The target was a UPF0033 domain-containing protein from the TACK group.

Target sequence: MSSLKIYKELDLTSSSCAGPIGELSSVIDELRDGEAVKVILGDEATKKDITLWSKKKGLKIVQESQEGSKYVLLISK

Starting antibody Fv, numbered sequentially along each chain: VH: QVQLVQSGAEVKKPGASVKVSCKAFGYPFLSSVIHWVRQAPGQGLEWVGWIYVALDFPRYAQKFQGRVTMTRDTSISTAYMELSRLRSDDTAVYYCARANRHKVDRLDSWGQGTMVTVSS VL: DIQMTQSPSSVSASVGDRVTIACQASQYINNYLNWYQQRPGKAPQLLIYKASTLHSGVPSRFSGSGSGTDFTLTINSLQPEDFATYYCQQGYNTDATFGGGTKLEIK

The predicted pose of the binder on its target:
Amino acid sequence: MSSLKIYKELDLTSSSCAGPIGELSSVIDELRDGEAVKVILGDEATKKDITLWSKKKGLKIVQESQEGSKYVLLISK
Amino acid sequence: QVQLVQSGAEVKKPGASVKVSCKAFGYPFLSSVIHWVRQAPGQGLEWVGWIYVALDFPRYAQKFQGRVTMTRDTSISTAYMELSRLRSDDTAVYYCARANRHKVDRLDSWGQGTMVTVSS
Amino acid sequence: DIQMTQSPSSVSASVGDRVTIACQASQYINNYLNWYQQRPGKAPQLLIYKASTLHSGVPSRFSGSGSGTDFTLTINSLQPEDFATYYCQQGYNTDATFGGGTKLEIK
């Protein structure tokens, strides 16, 4: 359990198509070591996209959970 | 005015690969999500995938996973779709189409299409 | 994933008629439903987005309605150039799934 600070929470459940990756990418540029972004997603396909893109960028998915029909990821550098 | 110009028709044998190009004019290429959509003769539109140009990140329809690769070259504003291990039911017109990264829900510009014929 | 069902698959109509085309999504897609027109031998063109918003340059005789899972495209007072195939497409999730199309033919 690293002491990660939540820099920003992104509710992307209303974002469509390729929108979630674009929004996350913008926030990742601001992210520093020791910080994480909390991302809330509305479907499994989008979660898979975010996971694959995060791996490509060398990001870490520190925590993954599900709240009802929503998927929640904590993503850090 | 956004314009997408695609490479010319291709005739291929089963088992081969094809690479179709799509060059963008009149709009910042980096602001694009380029979709590929195919249409077999007499049939409807079938989504193949997209590539988020600025992020170099593609997504493919499940049907095409493992056979399709989408890439781009930002220096010449060109997107590519390569489909491998072709079979006769891959015969179709392949369109590229554009979504603005701020309006990702809709395809507001379409290329003229590239006919790919797969026959023995 | 999300399946889009169009009906009818074809319709015959005369110039001046009113035509309605239906599109149904297999799950909730809010209003992220687009309509495209494809004339014979041409690429598709965006007609309506967000269920009801006309794309730039589209005549006002076209209208779209619906939300959730059930959507319609209406063409009032058909013109000769409207005889084409119409496709719906969901822009809700990361895949861009199309309906099967509706061919509008001159009677």
């Amino acid at each position: 359990m690293s002491s990660l600070k939540i820099y920003k929470e992104l509710d992307l459940t209303s974002s469509s198509c390729a929108g979630p990756i674009g929004e996350l990418s913008s926030v990742i540029d601001e992210l520093r070591d020791g910080e994480a972004v909390k991302v809330i997603l509305g479907d499994e396909a989008t979660k898979k996209d975010i996971t694959l893109w995060s791996k490509k960028k060398g990001l870490k998915i520190v925590q993954e959970s599900q709240e009802g029909s929503k998927y929640v990821l904590l993503i850090s550098k | 005015q956004v314009q997408l110009v695609q490479s010319g028709a291709e005739v291929k044998k089963p088992g081969a690969s094809v690479k179709v190009s799509c060059k963008a004019f009149g709009y910042p290429f980096l602001s694009s999500v380029i979709h590929w959509v195919r249409q077999a003769p007499g049939q409807g539109l079938e989504w193949v995938g997209w590539i988020y140009v600025a992020l170099d990140f593609p997504r493919y329809a499940q049907k095409f996973q493992g056979r399709v690769t989408m890439t781009r070259d930002t220096s010449i504003s060109t997107a590519y779709m390569e489909l491998s291990r072709l079979r006769s039911d891959d015969t179709a017109v392949y369109y590229c189409a554009r979504a603005n990264r701020h309006k990702v829900d809709r395809l507001d510009s379409w290329g003229q299409g590239t006919m790919v014929t797969v026959s023995s | 994933d999300i399946q889009m069902t169009q009906s009818p698959s074809s319709v015959s109509a005369s110039v001046g008629d009113r035509v309605t085309i239906a599109c149904q999504a297999s799950q909730y897609i809010n209003n992220y439903l687009n309509w495209y027109q494809q004339r014979p031998g041409k690429a598709p063109q965006l007609l309506i987005y967000k269920a009801s918003t006309l794309h730039s340059g589209v005549p006002s005789r076209f209208s779209g309605s619906g939300s959730g899972t059930d959507f319609t495209l209406t063409i009032n007072s058909l013109q000769p150039e409207d005889f084409a195939t119409y496709y719906c497409q969901q822009g809700y999730n990361t895949d861009a799934t199309f309906g099967g199309g509706t061919k509008l033919e001159i009677k």

All structures and effects on binding are a prediction model's estimates, presumably reasonable but never measured.

Trial 1 combined heavy F57M with light Y92L and was predicted to bind far worse than the starting design, which remained the parent sequence. Heavy F57 in CDR-H2 had rested against target helix residues I21, D49, L52 and W53, while light Y92 in CDR-L3 shared a main-chain hydrogen bond with target C17. Flexible methionine may have suited that largely hydrophobic patch less than a flat ring, but the variant had no reliable pose in which to check this.

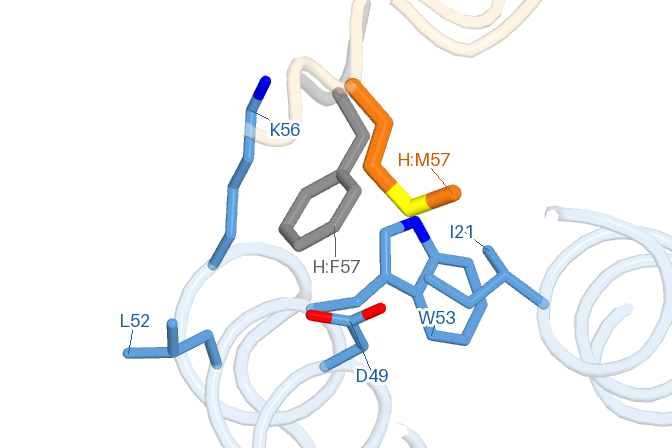
Heavy F57M is overlaid on the parent pose near target I21, L52 and W53, with the old side chain gray, the new one orange and target residues blue. Dashes in these pictures mark polar contacts in a single prediction; a bond that most other predictions lack is treated as absent in the text.

In trial 2, light Y32W and T94A were computed to be favorable, and both entered the parent sequence. In CDR-L1, light W32 kept the packing against target S16 but lacked tyrosine's hydrogen bond to the target S14 backbone. Light A94 still lay against target A45, without threonine's hydrogen bond to target D49. Light Y92 also lost its bond to target C17, while heavy Y52 gained contact with target I21. Improved nonpolar fit may have outweighed the lost bonds, though neither replacement was isolated.

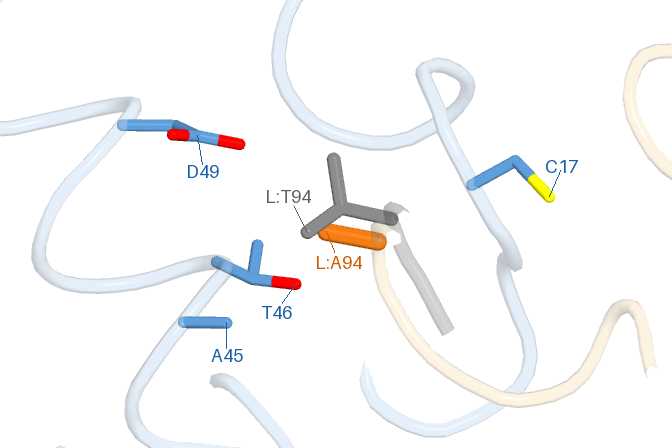
Light T94A is shown with target C17, A45, T46 and D49.

Trial 3 introduced heavy W50Y, F57H and R59N with light D95S, and predicted binding was far worse. The model could not place this variant with confidence. Plausible costs included a smaller ring against target A18 at heavy 50, a more polar ring at heavy 57, and removal of the salt bridge from heavy R59 to target D49. Light D95 had only grazed target C17.

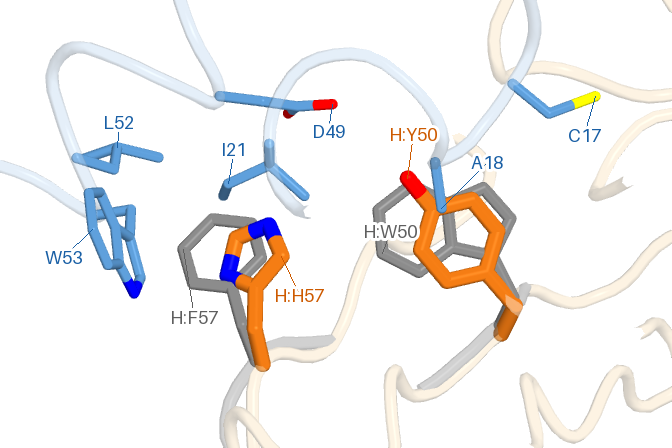
Heavy F57H and W50Y are overlaid on the parent pose beside target A18, I21, L52 and W53.

Heavy V33D, L55V and V104L with light Y92A, in trial 4, were computed to be strongly unfavorable. In the parent, heavy V33 in CDR-H1 and V104 in CDR-H3 met target A18 and G19, respectively, and heavy L55 reached target I21 and S25. Light Y92 made only marginal contact. No dependable complex emerged, but a carboxylate beside the methyl group of target A18 could have been costly to bury.

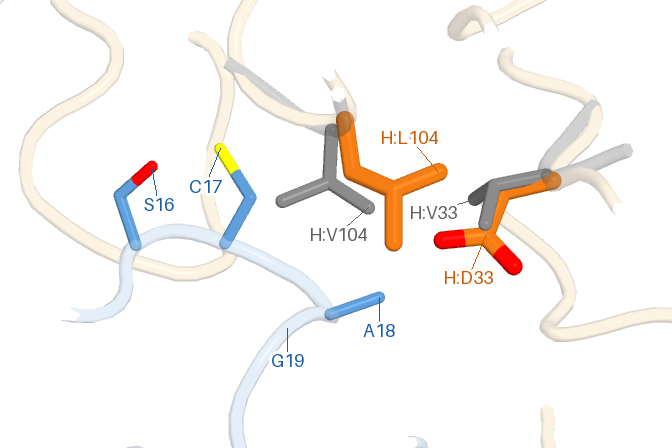
Heavy V104L and V33D are superimposed on the parent pose near target S16, C17, A18 and G19.

Trial 5 carried heavy F57L and R59F with light W32T and G91R, and was predicted to bind much worse. It removed the rings facing target I21 and S16, along with the charge paired with target D49. It also put a long side chain on light 91, whose backbone had bonded to target S16. Crowding there was possible, although the pose was uncertain.

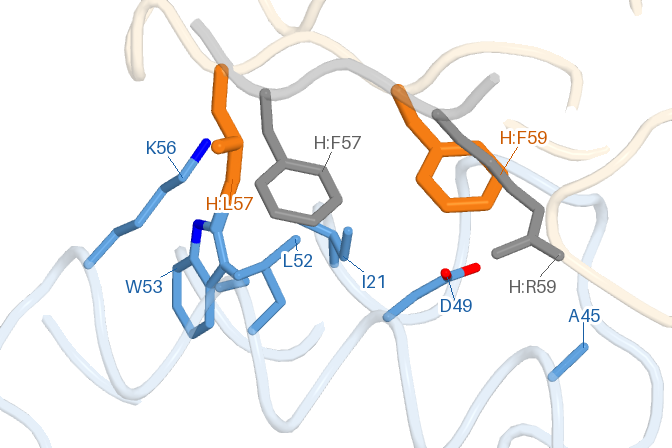
Heavy F57L and R59F appear with target I21, A45, D49, L52 and W53.

For trial 6, heavy Y52A, F57Y and D105S with light W32P were computed to be highly unfavorable. Heavy Y52 had covered target A18, I21 and G22, a surface alanine could hardly span, whereas heavy D105 had only brushed target S16. Proline might also have distorted CDR-L1. Without a trustworthy pose, these explanations remained inferences.

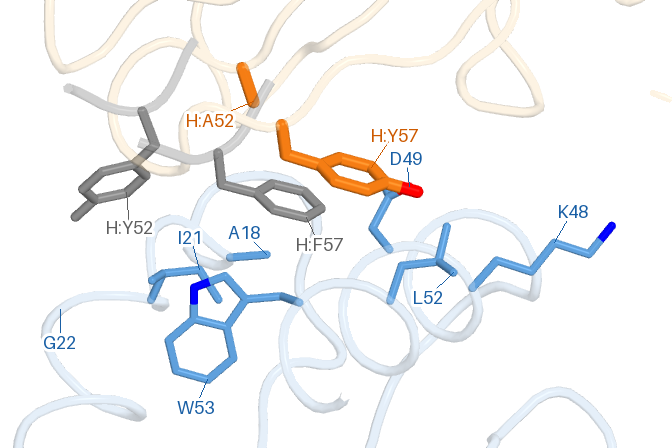
Heavy F57Y and Y52A are shown with target A18, I21, G22, D49 and W53.

Trial 7 joined heavy L55K and D56N to light W32Y and Y92K, giving far worse predicted binding. No convincing placement was found. Lysine at heavy 55 may have brought charge too near hydrophobic target I21. Heavy D56 had bonded through its backbone to target K56, and neutralizing its side chain may have weakened attraction to that lysine.

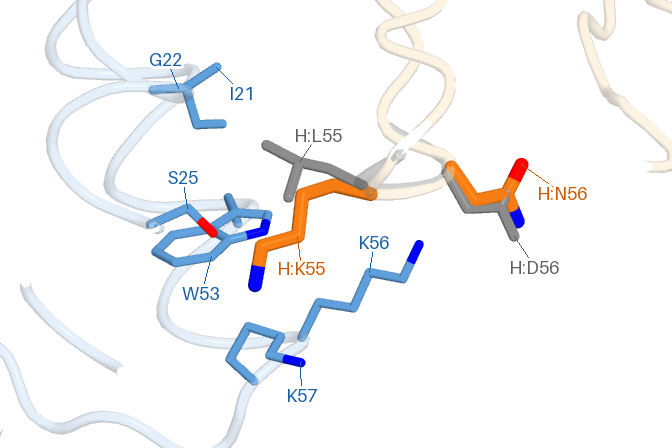
Heavy L55K and D56N are laid onto the parent pose near target I21, S25, W53 and K56.

In trial 8, the pair heavy W50I and light G91E was computed to be very unfavorable. The antibody adopted a different pose, in which neither new residue touched the target consistently. The packing of heavy W50 on target A18 and the backbone bond from light G91 to target S16 were gone. Losing the broad indole, inserting a charged side chain, or both could have displaced the binder.

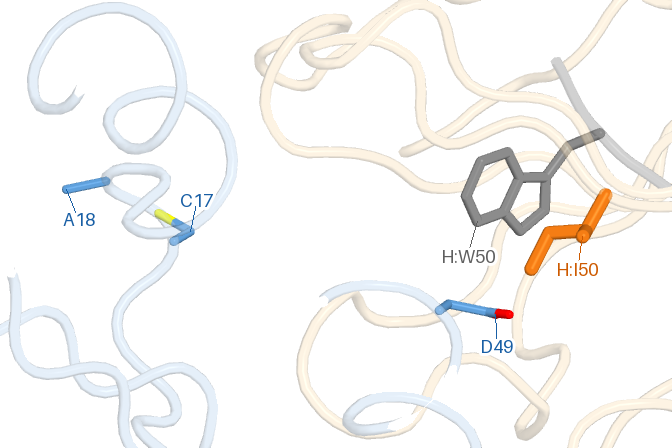
Heavy W50I is shown with target C17, A18 and D49.

Trial 9 tested heavy Y52N and V104T with light Y92K and N93S, and was predicted to bind worse. Heavy T104 stayed against target G19 and added hydrogen bonds to target S16, which also bonded to the heavy D105 backbone. Light W32 gained packing on target S14, light S93 retained the main-chain bond to target C17, and light K92 remained peripheral. Heavy N52, however, scarcely reached target A18 and I21, suggesting that the lost aromatic packing outweighed these gains.

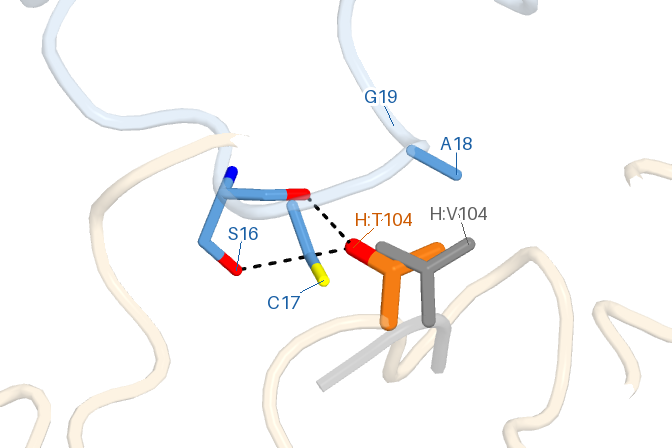
Heavy V104T appears beside target S16, C17, A18 and G19.

Heavy L55V, D56N and R59F with light Y92H made up trial 10, which was computed to be strongly unfavorable. Its binding mode was unresolved. Valine shortened the side chain that had met target I21 and S25, and the other heavy replacements erased charges complementary to target K56 and D49. Any of these could have loosened CDR-H2.

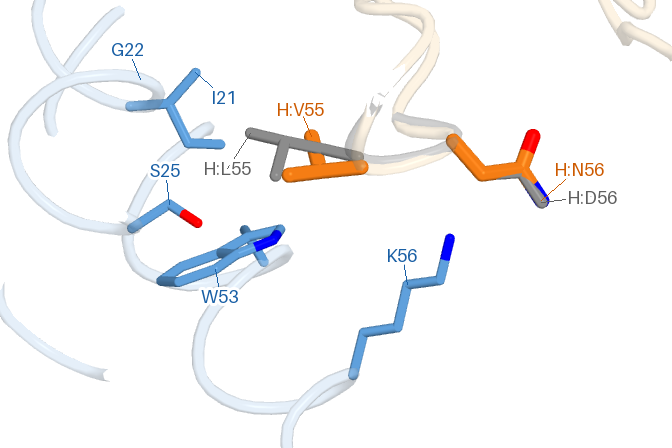
Heavy L55V and D56N are overlaid on the parent pose with target I21, S25, W53 and K56.

Trial 11, with heavy W50S, L55I and D105S plus light N93R, was predicted to bind far worse. The model did not settle on a reliable complex. Serine was probably too small to cover target A18 as heavy W50 had, and branching closer to the backbone at heavy 55 may have altered the fit against target I21. Light N93 had bonded through its main chain, so that contact revealed little about arginine's effect.

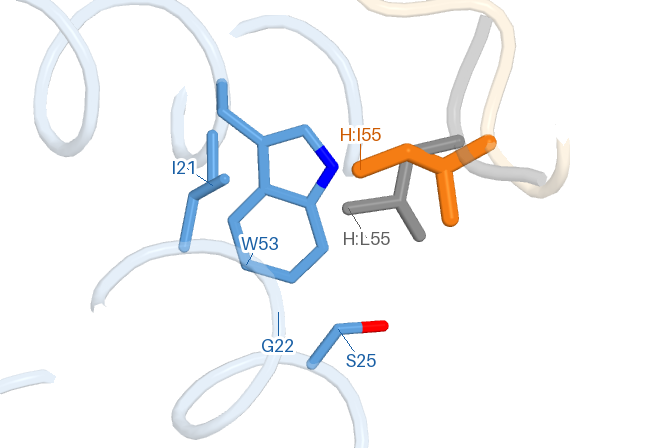
Heavy L55I is superimposed on the parent pose near target I21, G22, S25 and W53.

In trial 12, light N93W and A94S were computed to be unfavorable. Light W93 preserved the backbone bond to target C17 and leaned against target D43, while light Y92 gained bonds to the backbones of target T13 and C17. Light S94 only skimmed target A45, where alanine had packed. That loss may have mattered, but the contacts did not clearly explain the outcome.

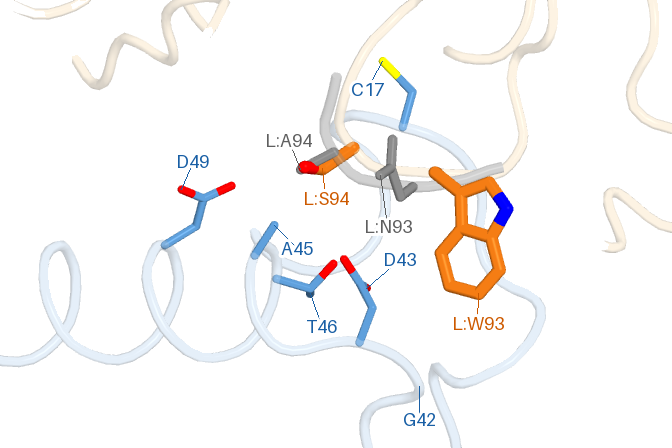
Light A94S and N93W are shown with target C17, D43, A45 and D49.

Trial 13 combined heavy V104G with light I29V, W32Y and A94T, and was predicted to bind much worse. The reversions at light 32 and 94 restored the hydrogen bonds to target S14 and D49, and heavy L55 gained contact with target W53. Light 29 had no stable contact before or after. Heavy G104 lost valine's packing on target G19, so a gap there, together with undoing trial 2, was a plausible cause.

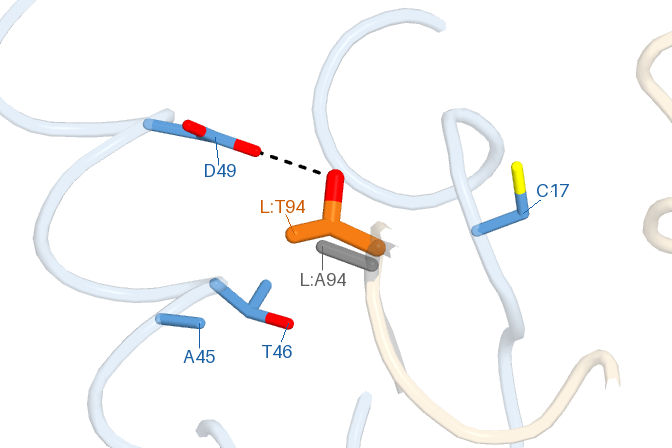
Light A94T appears with target C17, A45, T46 and D49.

Trial 14 comprised heavy Y52H, L55N and F57E with light W32T, a set computed to be highly unfavorable. It yielded no credible pose. The three heavy positions had surrounded target I21, and all became more polar, with glutamate potentially repelling target D49. Threonine at light 32 also offered much less surface to target S16.

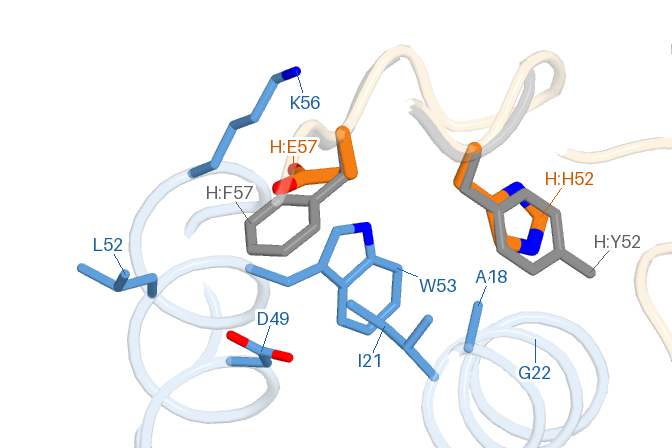
Heavy F57E and Y52H are laid onto the parent pose beside target A18, I21, D49 and W53.

With heavy A54S and D105A and light W32Y and Y92K, trial 15 was predicted to bind far worse. Of the replaced residues, only light W32 had packed appreciably, against target S16; the others made faint contact or no steady contact. The variant's orientation was uncertain, and the parent's contacts did not account for so large a decline.

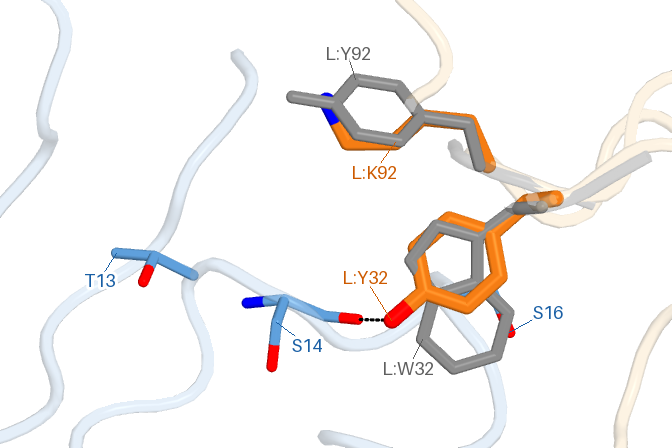
Light Y92K and W32Y are shown with target T13, S14 and S16.

Trial 16 introduced heavy V104T with light N30D, G91A and Y92K, and was predicted to bind better, so all four entered the parent sequence. Heavy T104 kept the contact with target G19, added packing on target A18 and hydrogen-bonded to the target S16 backbone. Light W32 gained contact with target S14. Light A91 lost glycine's backbone bond to target S16, light K92 touched the target only lightly, and light D30 made no consistent contact. Threonine, shaped like valine but bearing a hydroxyl, plausibly suited this junction of loop and helix. It could not be credited alone, however, and had also appeared in the unfavorable trial 9, where heavy Y52 was replaced.

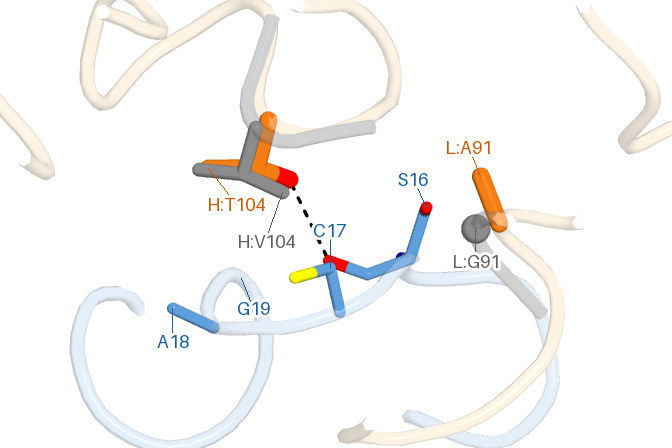
Heavy V104T and light G91A appear with target S16, C17, A18 and G19.

The best design came from trial 16 and carried heavy V104T with light N30D, Y32W, G91A, Y92K and T94A. It was predicted to bind far better than the start, with moderate confidence in the modelled interface.

Final sequence: VH: QVQLVQSGAEVKKPGASVKVSCKAFGYPFLSSVIHWVRQAPGQGLEWVGWIYVALDFPRYAQKFQGRVTMTRDTSISTAYMELSRLRSDDTAVYYCARANRHKTDRLDSWGQGTMVTVSS VL: DIQMTQSPSSVSASVGDRVTIACQASQYIDNWLNWYQQRPGKAPQLLIYKASTLHSGVPSRFSGSGSGTDFTLTINSLQPEDFATYYCQQAKNADATFGGGTKLEIK

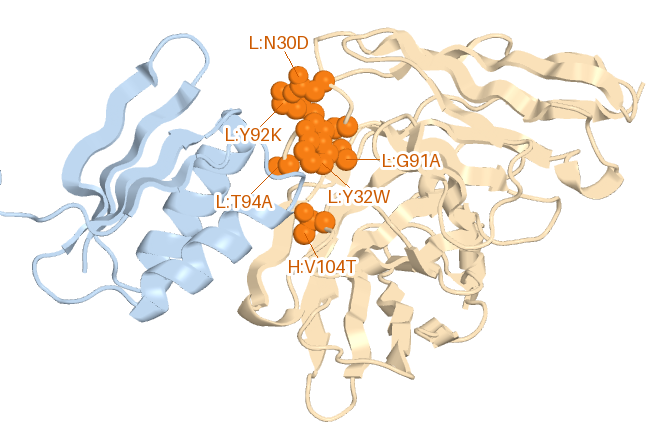
The final complex is shown with the target pale blue, the binder pale orange and side chains differing from the start as orange spheres.

Overall, the predictions favored an aromatic and hydrophobic heavy-chain surface against the target helices: heavy V33 and W50 at target A18, heavy Y52 and L55 around target I21, and heavy F57 extending to target L52 and W53. Heavy R59 and D56 supplied charges complementary to target D49 and K56. At the target S14–C17 loop, the preferred combination was a broad ring at light 32, a small branched hydrogen-bonding residue at heavy 104 and a backbone bond from light 93, with a small nonpolar residue at light 94 against target A45. The predictions disfavored sets that shrank the heavy-chain aromatics, made the hydrophobic surface polar, removed its flanking charges or put a large charged residue at light 91, and extra hydrogen bonds did not ensure better computed binding. Because replacements always came in groups, each preference at a single position remained an inference.